# Fitting an Antibody to a Helix, a Loop and a Strand on an A/B Barrel Protein

The target is a stress-response A/B barrel domain-containing protein from Eubacteriales, and the binder is an antibody Fv. The chemical problem is that the site is mixed. One helix offers acids, amides and small alanines, the next loop is polar and exposes its backbone, and a neighboring strand adds greasy and aromatic-like surface. A binder must satisfy all three at once.

Target sequence: MVRHIVSWNFKPELTEQQRKELAAQVVEQLNALQGQIPGLVHIQAHCPPMDSSNCDLVLYSEVSCPEDLPAYQNHPAHQAVLPLIKENFCDRRCCDF

On the target, Glu21, Ala24, Gln25, Glu28, Gln29, Asn31 and Ala32 lie in the first helix, Gln34 to Gln36 in the loop, and Val41 and His42 in the strand. Pro76, Ala77 and Ala80 belong to a second helix.

Starting design: VH: QVQLVQSGAEVKKPGASVKVSCKASGYTFTFYQLSWVRQAPGQGLEWMGVILNSDVSLYAQKLQGRVTMTTDTSTSTAYMELRSLRSDDTAVYYCARKKETSFEVWGQGTTVTVSS VL: DIQMTQSPSSLSASVGDRVTITCRASEDIRNYLSWYQQKPGKAPKLLIYASDNLETGVPSRFSGSGSGTDFTLTISSLQPEDFATYYCQQFNSHTTFGQGTKLEIK

In silico complex, binder last:
Amino acid sequence: MVRHIVSWNFKPELTEQQRKELAAQVVEQLNALQGQIPGLVHIQAHCPPMDSSNCDLVLYSEVSCPEDLPAYQNHPAHQAVLPLIKENFCDRRCCDF
Amino acid sequence: QVQLVQSGAEVKKPGASVKVSCKASGYTFTFYQLSWVRQAPGQGLEWMGVILNSDVSLYAQKLQGRVTMTTDTSTSTAYMELRSLRSDDTAVYYCARKKETSFEVWGQGTTVTVSS
Amino acid sequence: DIQMTQSPSSLSASVGDRVTITCRASEDIRNYLSWYQQKPGKAPKLLIYASDNLETGVPSRFSGSGSGTDFTLTISSLQPEDFATYYCQQFNSHTTFGQGTKLEIK
């Protein structure tokens, strides 16, 4: 089991209204990856996470084995969400354990 | 209210194509994935595929090469086209909005009959 | 693809009976299983998602259980409006439905 955790911040130019609409969209689209990708055991997004956090978006995922991580990242379903992320978020941090 | 309204019944000959529409209302169309599911007379439900976004769809292996699913985001409408029709493609075709791992909202169904 | 097998294929029961329908997956699907009800001439209706979560507006006599490969839908006290076909559905890798269970009221 590999735990793949990624965090981001909103791009600074987004308005508060844009952030609210985007949060709903990105959480739904990331959570919808559940069950679409072989080897992706669990996925859950939060936007925003709890108030104690210093990031705007967090993605928690569990992948069956290390070899399944690149397969997950290259899967068409994952690729389909990337434009939404890349256009609106920045400061990506990643932790695998 | 979230609604999916499908196009009307179709009668086709073997070898033809059919294109079924599904117009969505009551939600932001691009937030949710849409799937197509069919049901032959007296049979169970068969998943056909999912539209991930306007550029990407995934199809059931059995239908790969014969099906195309597209969207028009300006009209909040999804389309399913099935080519090279056979008599065993006779079915009711449903569109369904996916939320996470389930289909919470369904269209009313479109009957497609393939006969000589 | 993951194969989903429902049991039984059909059953008859009386109003007030406790009814159970089972669904078996060909491999571990965790709790990524949903149950649907379909009445003749109507689209399917979602009852249970993620194995045991009741969809909003669904009567509390419906419940789901199970994880891994074996899942159960229970109707605690059968009502006349529960005459329908029931389908399980997995969404791990690709989507597949069980073949259906037809429930008839005696």

Residues are numbered sequentially along each chain. In the starting model, the heavy chain covers both helices and part of the loop, while the light chain reaches the loop and strand. Everything here, structures and binding outcomes alike, was computed rather than measured in the laboratory.

## 1. Heavy-chain Glu100 to Gly

This candidate replaced Glu100, in CDR-H3, with glycine, and the change is predicted to strongly destabilize the complex. The incumbent, here the starting design, stood. Glu100 had bonded to target Glu28 through its backbone and packed its side chain against target Asn31. The variant gave no reliable pose. A likely reason is that glycine has no side chain to fill the space beside Asn31.

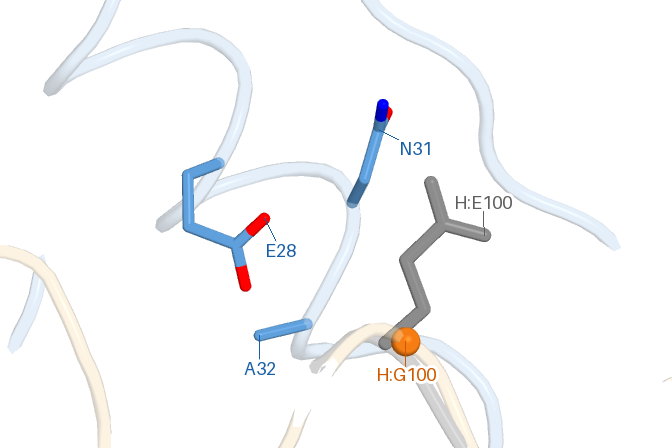
Heavy-chain Glu100 to Gly, laid onto the earlier pose, with the old side chain gray, the new one orange and target residues Glu28, Asn31 and Ala32 blue. Each close-up shows one of several predicted models, with close polar atoms joined by dashes; the text counts only contacts that most of the models share.

## 2. Light-chain Arg30 to Ile

Arg30 in CDR-L1 became isoleucine. Relative to the unchanged incumbent, the candidate is predicted to strongly destabilize the complex, so it was set aside. The arginine had lain against target Val41; with isoleucine, the model found no dependable arrangement. Isoleucine might have seemed a natural neighbor for valine, but it removes a positive charge, which may be what this position needs.

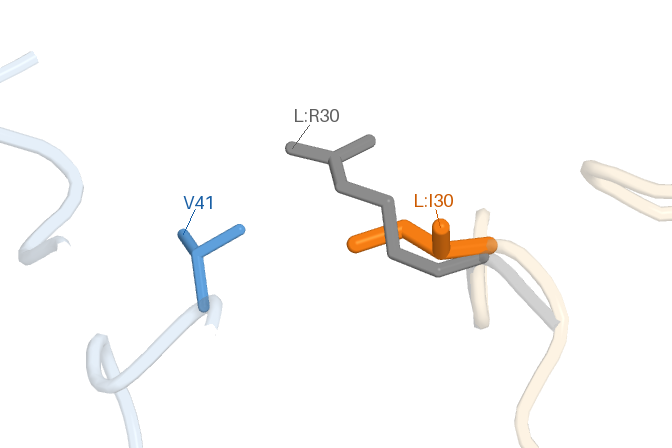
Light-chain Arg30 to Ile, laid onto the earlier pose, near target Val41.

## 3. Light-chain His94 to Gly

Here the substitution was His94 to glycine, in CDR-L3. It is predicted to stabilize the complex, and the candidate became the new incumbent. His94 had made only slight contact with target Gly35. Gly94 formed a backbone-to-backbone hydrogen bond with that residue, and the backbone of light-chain Asn92 gained one to target Gln34. Removing a bulky side chain probably let the two backbones come together.

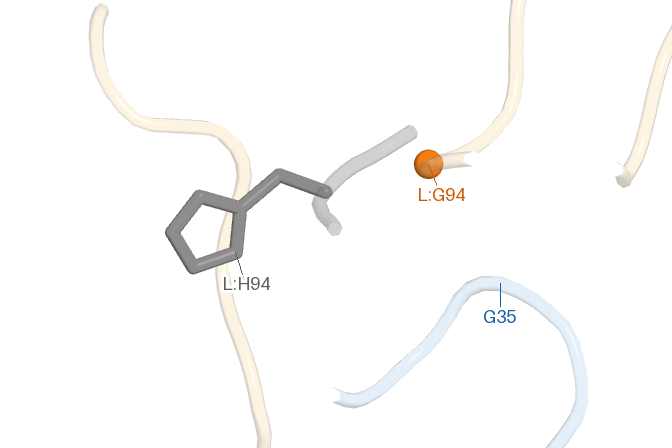
Light-chain His94 to Gly beside target Gly35.

## 4. Heavy-chain Gln33 to Leu

In CDR-H1, Gln33 was exchanged for leucine. The new candidate is predicted to strongly destabilize the complex, leaving the incumbent with Gly94 in place. Gln33 had hydrogen-bonded to target Gln36, and the variant yielded no trustworthy pose. Leucine's side chain cannot form hydrogen bonds, so the polar Gln36 probably lost its partner.

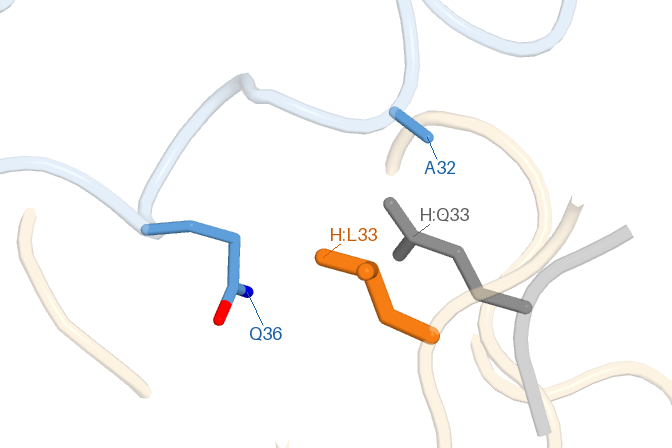
Heavy-chain Gln33 to Leu, with target residues Ala32 and Gln36.

## 5. Heavy-chain Lys98 to Arg

Lys98, in CDR-H3, was changed to arginine, which is predicted to destabilize the complex; lysine was retained. Its side chain had hydrogen-bonded to the backbone of target Ala32. Arginine kept that bond, added another to the backbone of Gln34 and packed against Gln36. Elsewhere, however, heavy-chain Phe31 lost its contact with target Ala24, and heavy-chain Leu58 lost His75. The larger arginine may have gained locally at the expense of its neighbors.

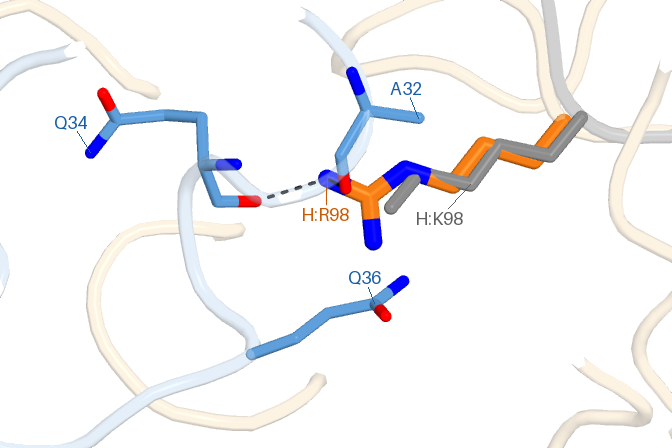
Heavy-chain Lys98 to Arg, with target residues Ala32, Gln34 and Gln36.

## 6. Light-chain Gly94 to Gln

This candidate put glutamine at position 94 of CDR-L3, where the incumbent had glycine. The prediction was that it would destabilize the complex, and Gly94 stayed. The backbone bond to target Gly35 survived, and heavy-chain Leu52 gained packing on target Ala80, but the bond from the Asn92 backbone to target Gln34 disappeared. A side chain at 94 may disturb how the loop sits.

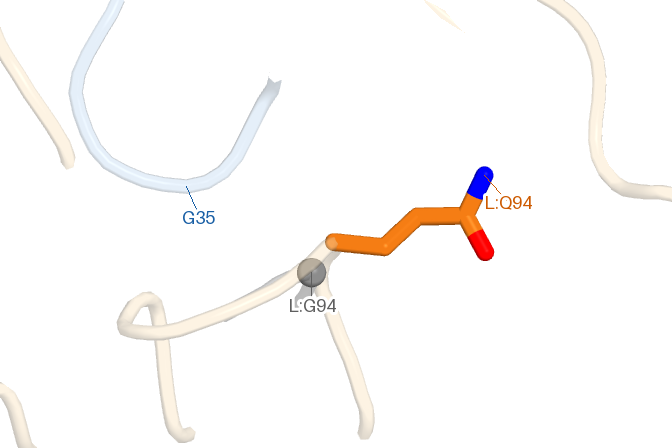
Light-chain Gly94 to Gln beside target Gly35.

## 7. Light-chain Asn92 to Phe

At position 92 of CDR-L3, asparagine gave way to phenylalanine. The complex is predicted to be stabilized by this substitution, and Phe92 joined Gly94 in the new incumbent. The backbone hydrogen bond to target Gln34 remained, and the new ring packed on target Val41. Light-chain Arg30 lost its packing on His42. The gain plausibly comes from setting a hydrophobic ring against a hydrophobic valine without giving up the backbone bond.

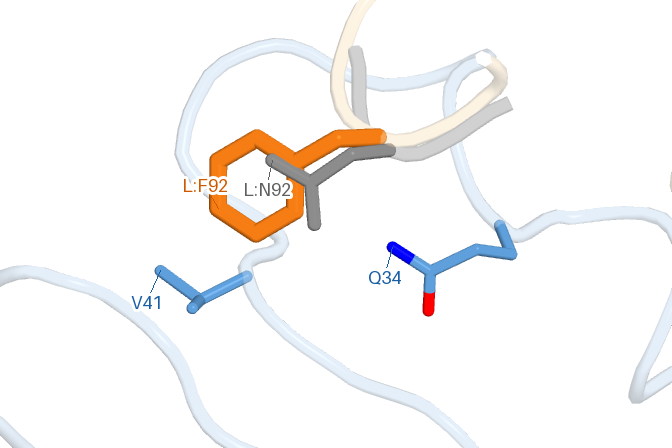
Light-chain Asn92 to Phe, with target residues Gln34 and Val41.

## 8. Light-chain Gly94 to Phe

Position 94 was tested again, this time with phenylalanine in place of glycine. Compared with the incumbent, the candidate is predicted to destabilize the complex, and it was not carried forward. The backbone bond with target Gly35 was still present, and no contact was recorded as lost. The listed contacts therefore do not explain the result, though the ring's bulk is a possible cause.

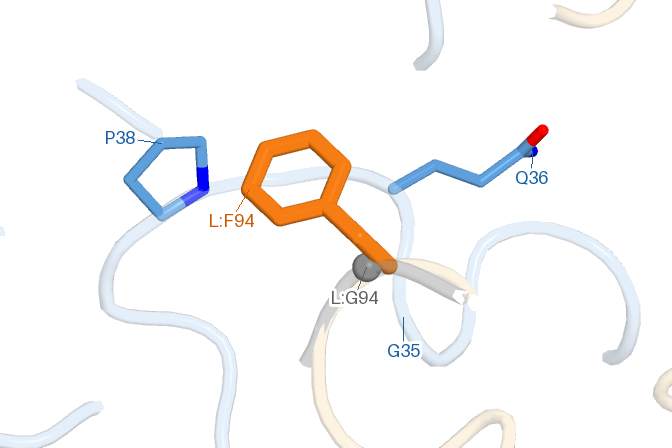
Light-chain Gly94 to Phe, with target residues Gly35, Gln36 and Pro38.

## 9. Heavy-chain Leu52 to Phe

Leu52 of CDR-H2 was replaced by phenylalanine. This too is predicted to destabilize the complex, so the leucine was kept. Leu52 had packed on target Ala77; Phe52 held that contact and added Gln36. More contact did not bring a better prediction, and the contacts alone do not say why. The larger ring may simply fit less well here.

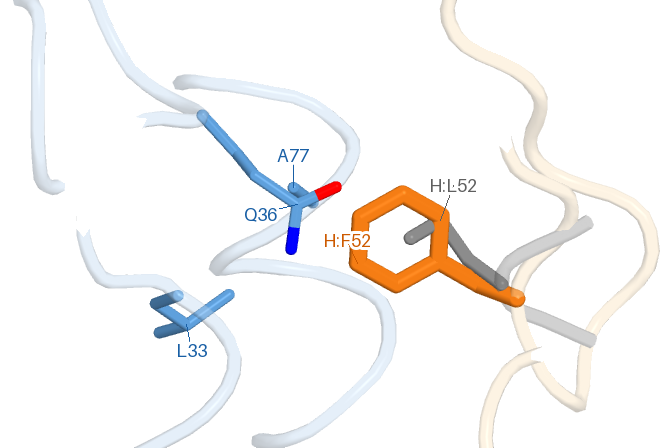
Heavy-chain Leu52 to Phe, with target residues Leu33, Gln36 and Ala77.

## 10. Heavy-chain Lys98 to Asn

The CDR-H3 lysine was revisited with asparagine, and the candidate is predicted to strongly destabilize the complex. The incumbent was unchanged. Lys98's side-chain bond to the backbone of target Ala32 was lost, and Asn98 found no lasting contact of its own. Heavy-chain Thr101 did pack on Ala32, apparently without making up the difference. Asparagine is shorter and uncharged, so it probably cannot reach as lysine does.

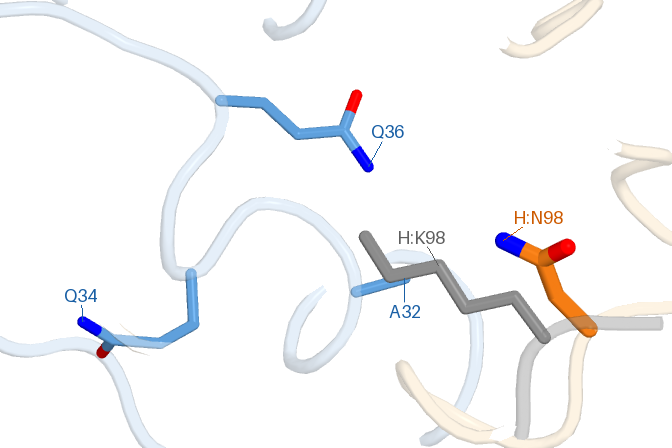
Heavy-chain Lys98 to Asn, with target residues Ala32, Gln34 and Gln36.

## 11. Heavy-chain Leu58 to His

In CDR-H2, Leu58 was swapped for histidine. The model predicts a strongly destabilized complex, and Leu58 remained. The leucine had packed on target Gln36 and His75, whereas the histidine variant had no pose that could be relied on. Histidine is more polar than leucine, which may weaken a contact built on greasy packing.

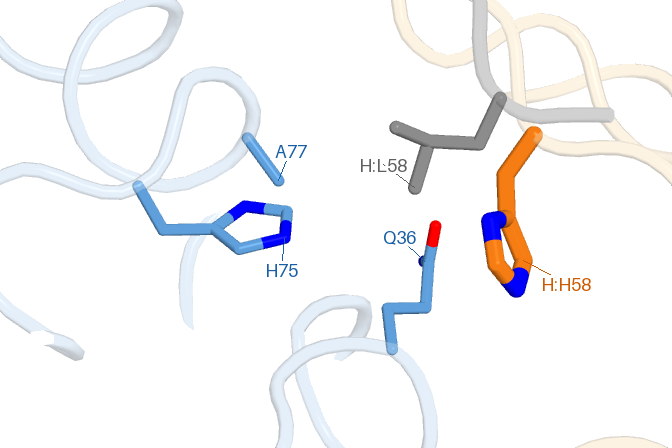
Heavy-chain Leu58 to His, with target residues Gln36, His75 and Ala77.

## 12. Heavy-chain Gln33 to Lys

Gln33 of CDR-H1 was substituted once more, now with lysine. The candidate is predicted to strongly destabilize the complex and was dropped. The hydrogen bond to target Gln36 vanished, and Lys33 packed on Ala32 instead. As with leucine at this position, the bond to Gln36 was not kept, which suggests that glutamine's neutral amide suits this spot.

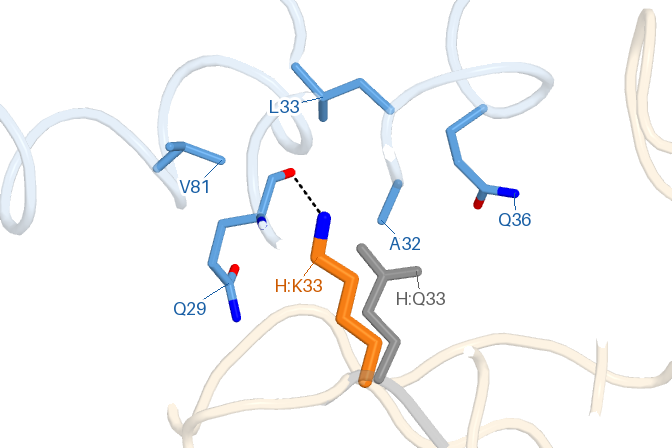
Heavy-chain Gln33 to Lys, with target residues Gln29, Ala32, Leu33, Gln36 and Val81.

## 13. Light-chain Tyr32 to Phe

This substitution removed only the hydroxyl of Tyr32, in CDR-L1. It is predicted to leave the stability of the complex about the same, and the incumbent kept its tyrosine. Tyr32 had packed on target Gln34 and hydrogen-bonded to His42. Phe32 lost the bond but packed on both residues. The ring's packing may offset the missing hydroxyl.

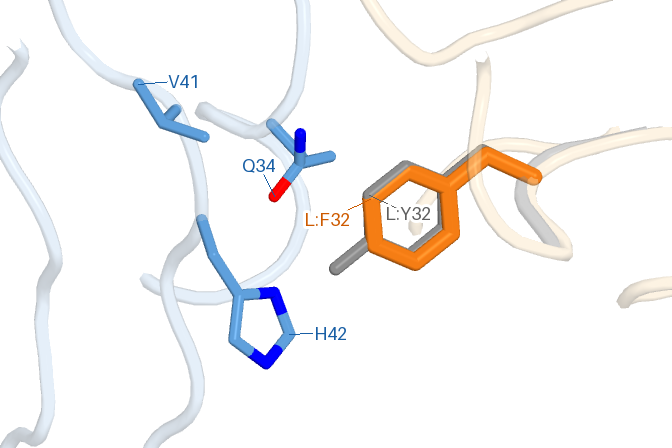
Light-chain Tyr32 to Phe, with target residues Gln34, Val41 and His42.

## 14. Heavy-chain Phe31 to Asn

Asparagine took the place of Phe31 in CDR-H1, a change predicted to destabilize the complex; phenylalanine was retained. Phe31 had packed on target Ala24, Gln25 and Glu28. Asn31 bonded to and packed on Gln25 but touched neither of the others. One hydrogen bond seems a poor exchange for the wider coverage of an aromatic ring.

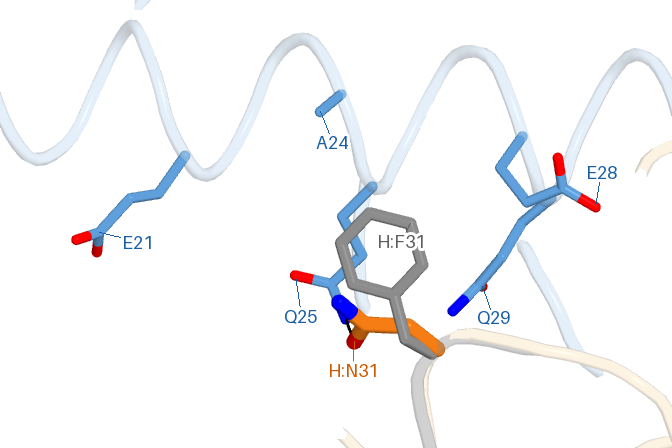
Heavy-chain Phe31 to Asn, with target residues Glu21, Ala24, Gln25, Glu28 and Gln29.

## 15. Light-chain Tyr32 to Gln

Light-chain Tyr32 was changed again, here to glutamine. The candidate is predicted to destabilize the complex, and the tyrosine stayed. Gln32 both hydrogen-bonded to and packed on target Gln34, but contact with His42 was gone. Since phenylalanine had held its own here, the aromatic ring appears to matter more than the hydroxyl.

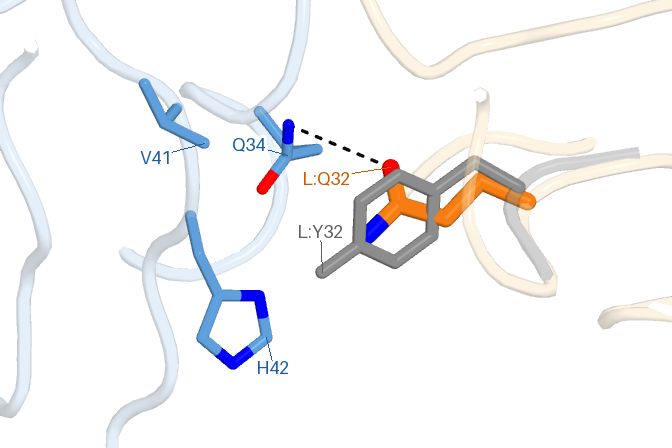
Light-chain Tyr32 to Gln, with target residues Gln34, Val41 and His42.

## 16. Heavy-chain Phe31 to Glu

Glutamate was then placed at heavy-chain position 31. With this substitution the complex is predicted to be strongly destabilized, and the incumbent held. The packing of Phe31 on target Ala24, Gln25 and Glu28 had no reliable replacement, because the variant's pose was uncertain. A negative charge near the target's Glu21 and Glu28 would probably be repelled, in addition to the loss of the ring.

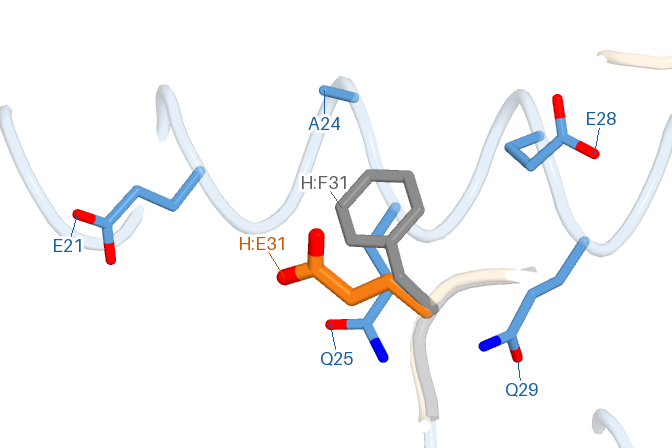
Heavy-chain Phe31 to Glu, laid onto the earlier pose, with target residues Glu21, Ala24, Gln25, Glu28 and Gln29.

## 17. Heavy-chain Tyr32 to Lys

The neighboring CDR-H1 residue, Tyr32, became lysine. This is predicted to strongly destabilize the complex, so the tyrosine remained. Tyr32 had packed on target Glu28, but the lysine variant produced no convincing pose. Opposite charges might have been expected to attract, yet the prediction went the other way; losing the aromatic surface is a plausible reason.

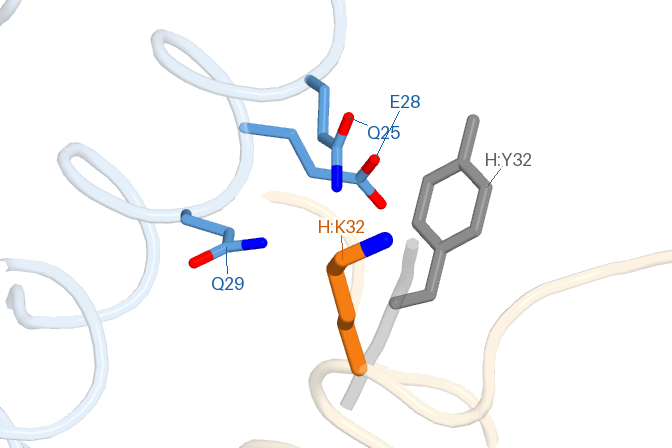
Heavy-chain Tyr32 to Lys, with target residues Gln25, Glu28 and Gln29.

## 18. Light-chain Phe91 to Met

Phe91, in CDR-L3, was replaced by methionine. The candidate is predicted to stabilize the complex and became the incumbent. Both side chains only grazed target Gln34 and Gly35, and no contact changed on record. The contacts leave this gain unexplained.

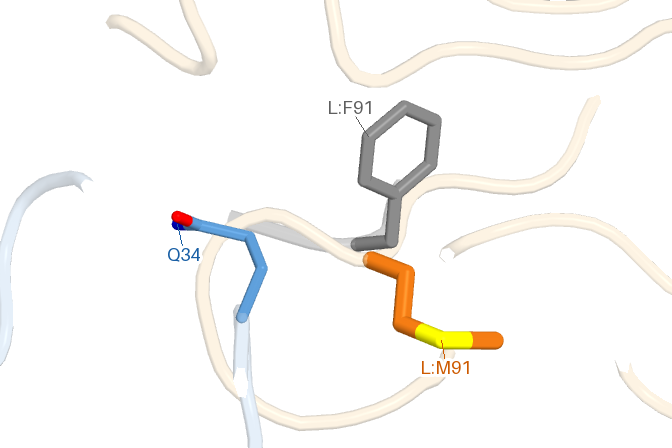
Light-chain Phe91 to Met beside target Gln34.

## The final design

The last incumbent was the best overall. It carries three light-chain substitutions, His94 to Gly, Asn92 to Phe and Phe91 to Met, and is predicted to be far more stable in complex than the starting design. In its confident model, light-chain Arg30 forms a salt bridge with target Glu62.

Final design: VH: QVQLVQSGAEVKKPGASVKVSCKASGYTFTFYQLSWVRQAPGQGLEWMGVILNSDVSLYAQKLQGRVTMTTDTSTSTAYMELRSLRSDDTAVYYCARKKETSFEVWGQGTTVTVSS VL: DIQMTQSPSSLSASVGDRVTITCRASEDIRNYLSWYQQKPGKAPKLLIYASDNLETGVPSRFSGSGSGTDFTLTISSLQPEDFATYYCQQMFSGTTFGQGTKLEIK

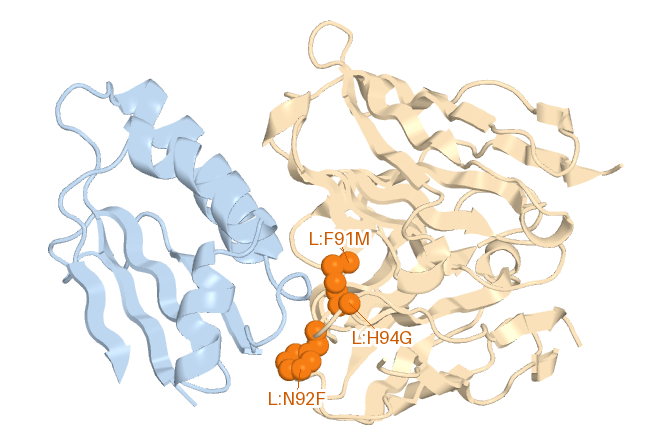
The whole final complex, with the target pale blue, the binder pale orange and the side chains that differ from the start shown as orange spheres.

## What this target wants from a binder

Against the first helix, the predictions favor aromatic side chains at heavy-chain positions 31 and 32. Asparagine and glutamate fared worse at 31, as did lysine at 32. At heavy-chain 98 they favor lysine, whose side chain reaches the backbone of target Ala32; asparagine lost that bond, and arginine did worse despite keeping it. Heavy-chain Glu100 is favored over glycine, the only alternative tried.

Facing the loop, heavy-chain position 33 calls for glutamine, which bonds to target Gln36. In CDR-H2, leucine is preferred to phenylalanine at 52 and to histidine at 58.

On the light chain, position 94 favors glycine over histidine, glutamine and phenylalanine, position 92 favors phenylalanine against target Val41, and position 32 wants an aromatic ring, with or without its hydroxyl. Arginine is preferred to isoleucine at 30, perhaps for its charge. Methionine is favored at 91 for reasons the contacts do not show.

The predictions advise against adding negative charge near the helix acids, trading broad aromatic packing for a single polar contact, or assuming that a larger side chain with more contacts will bind better.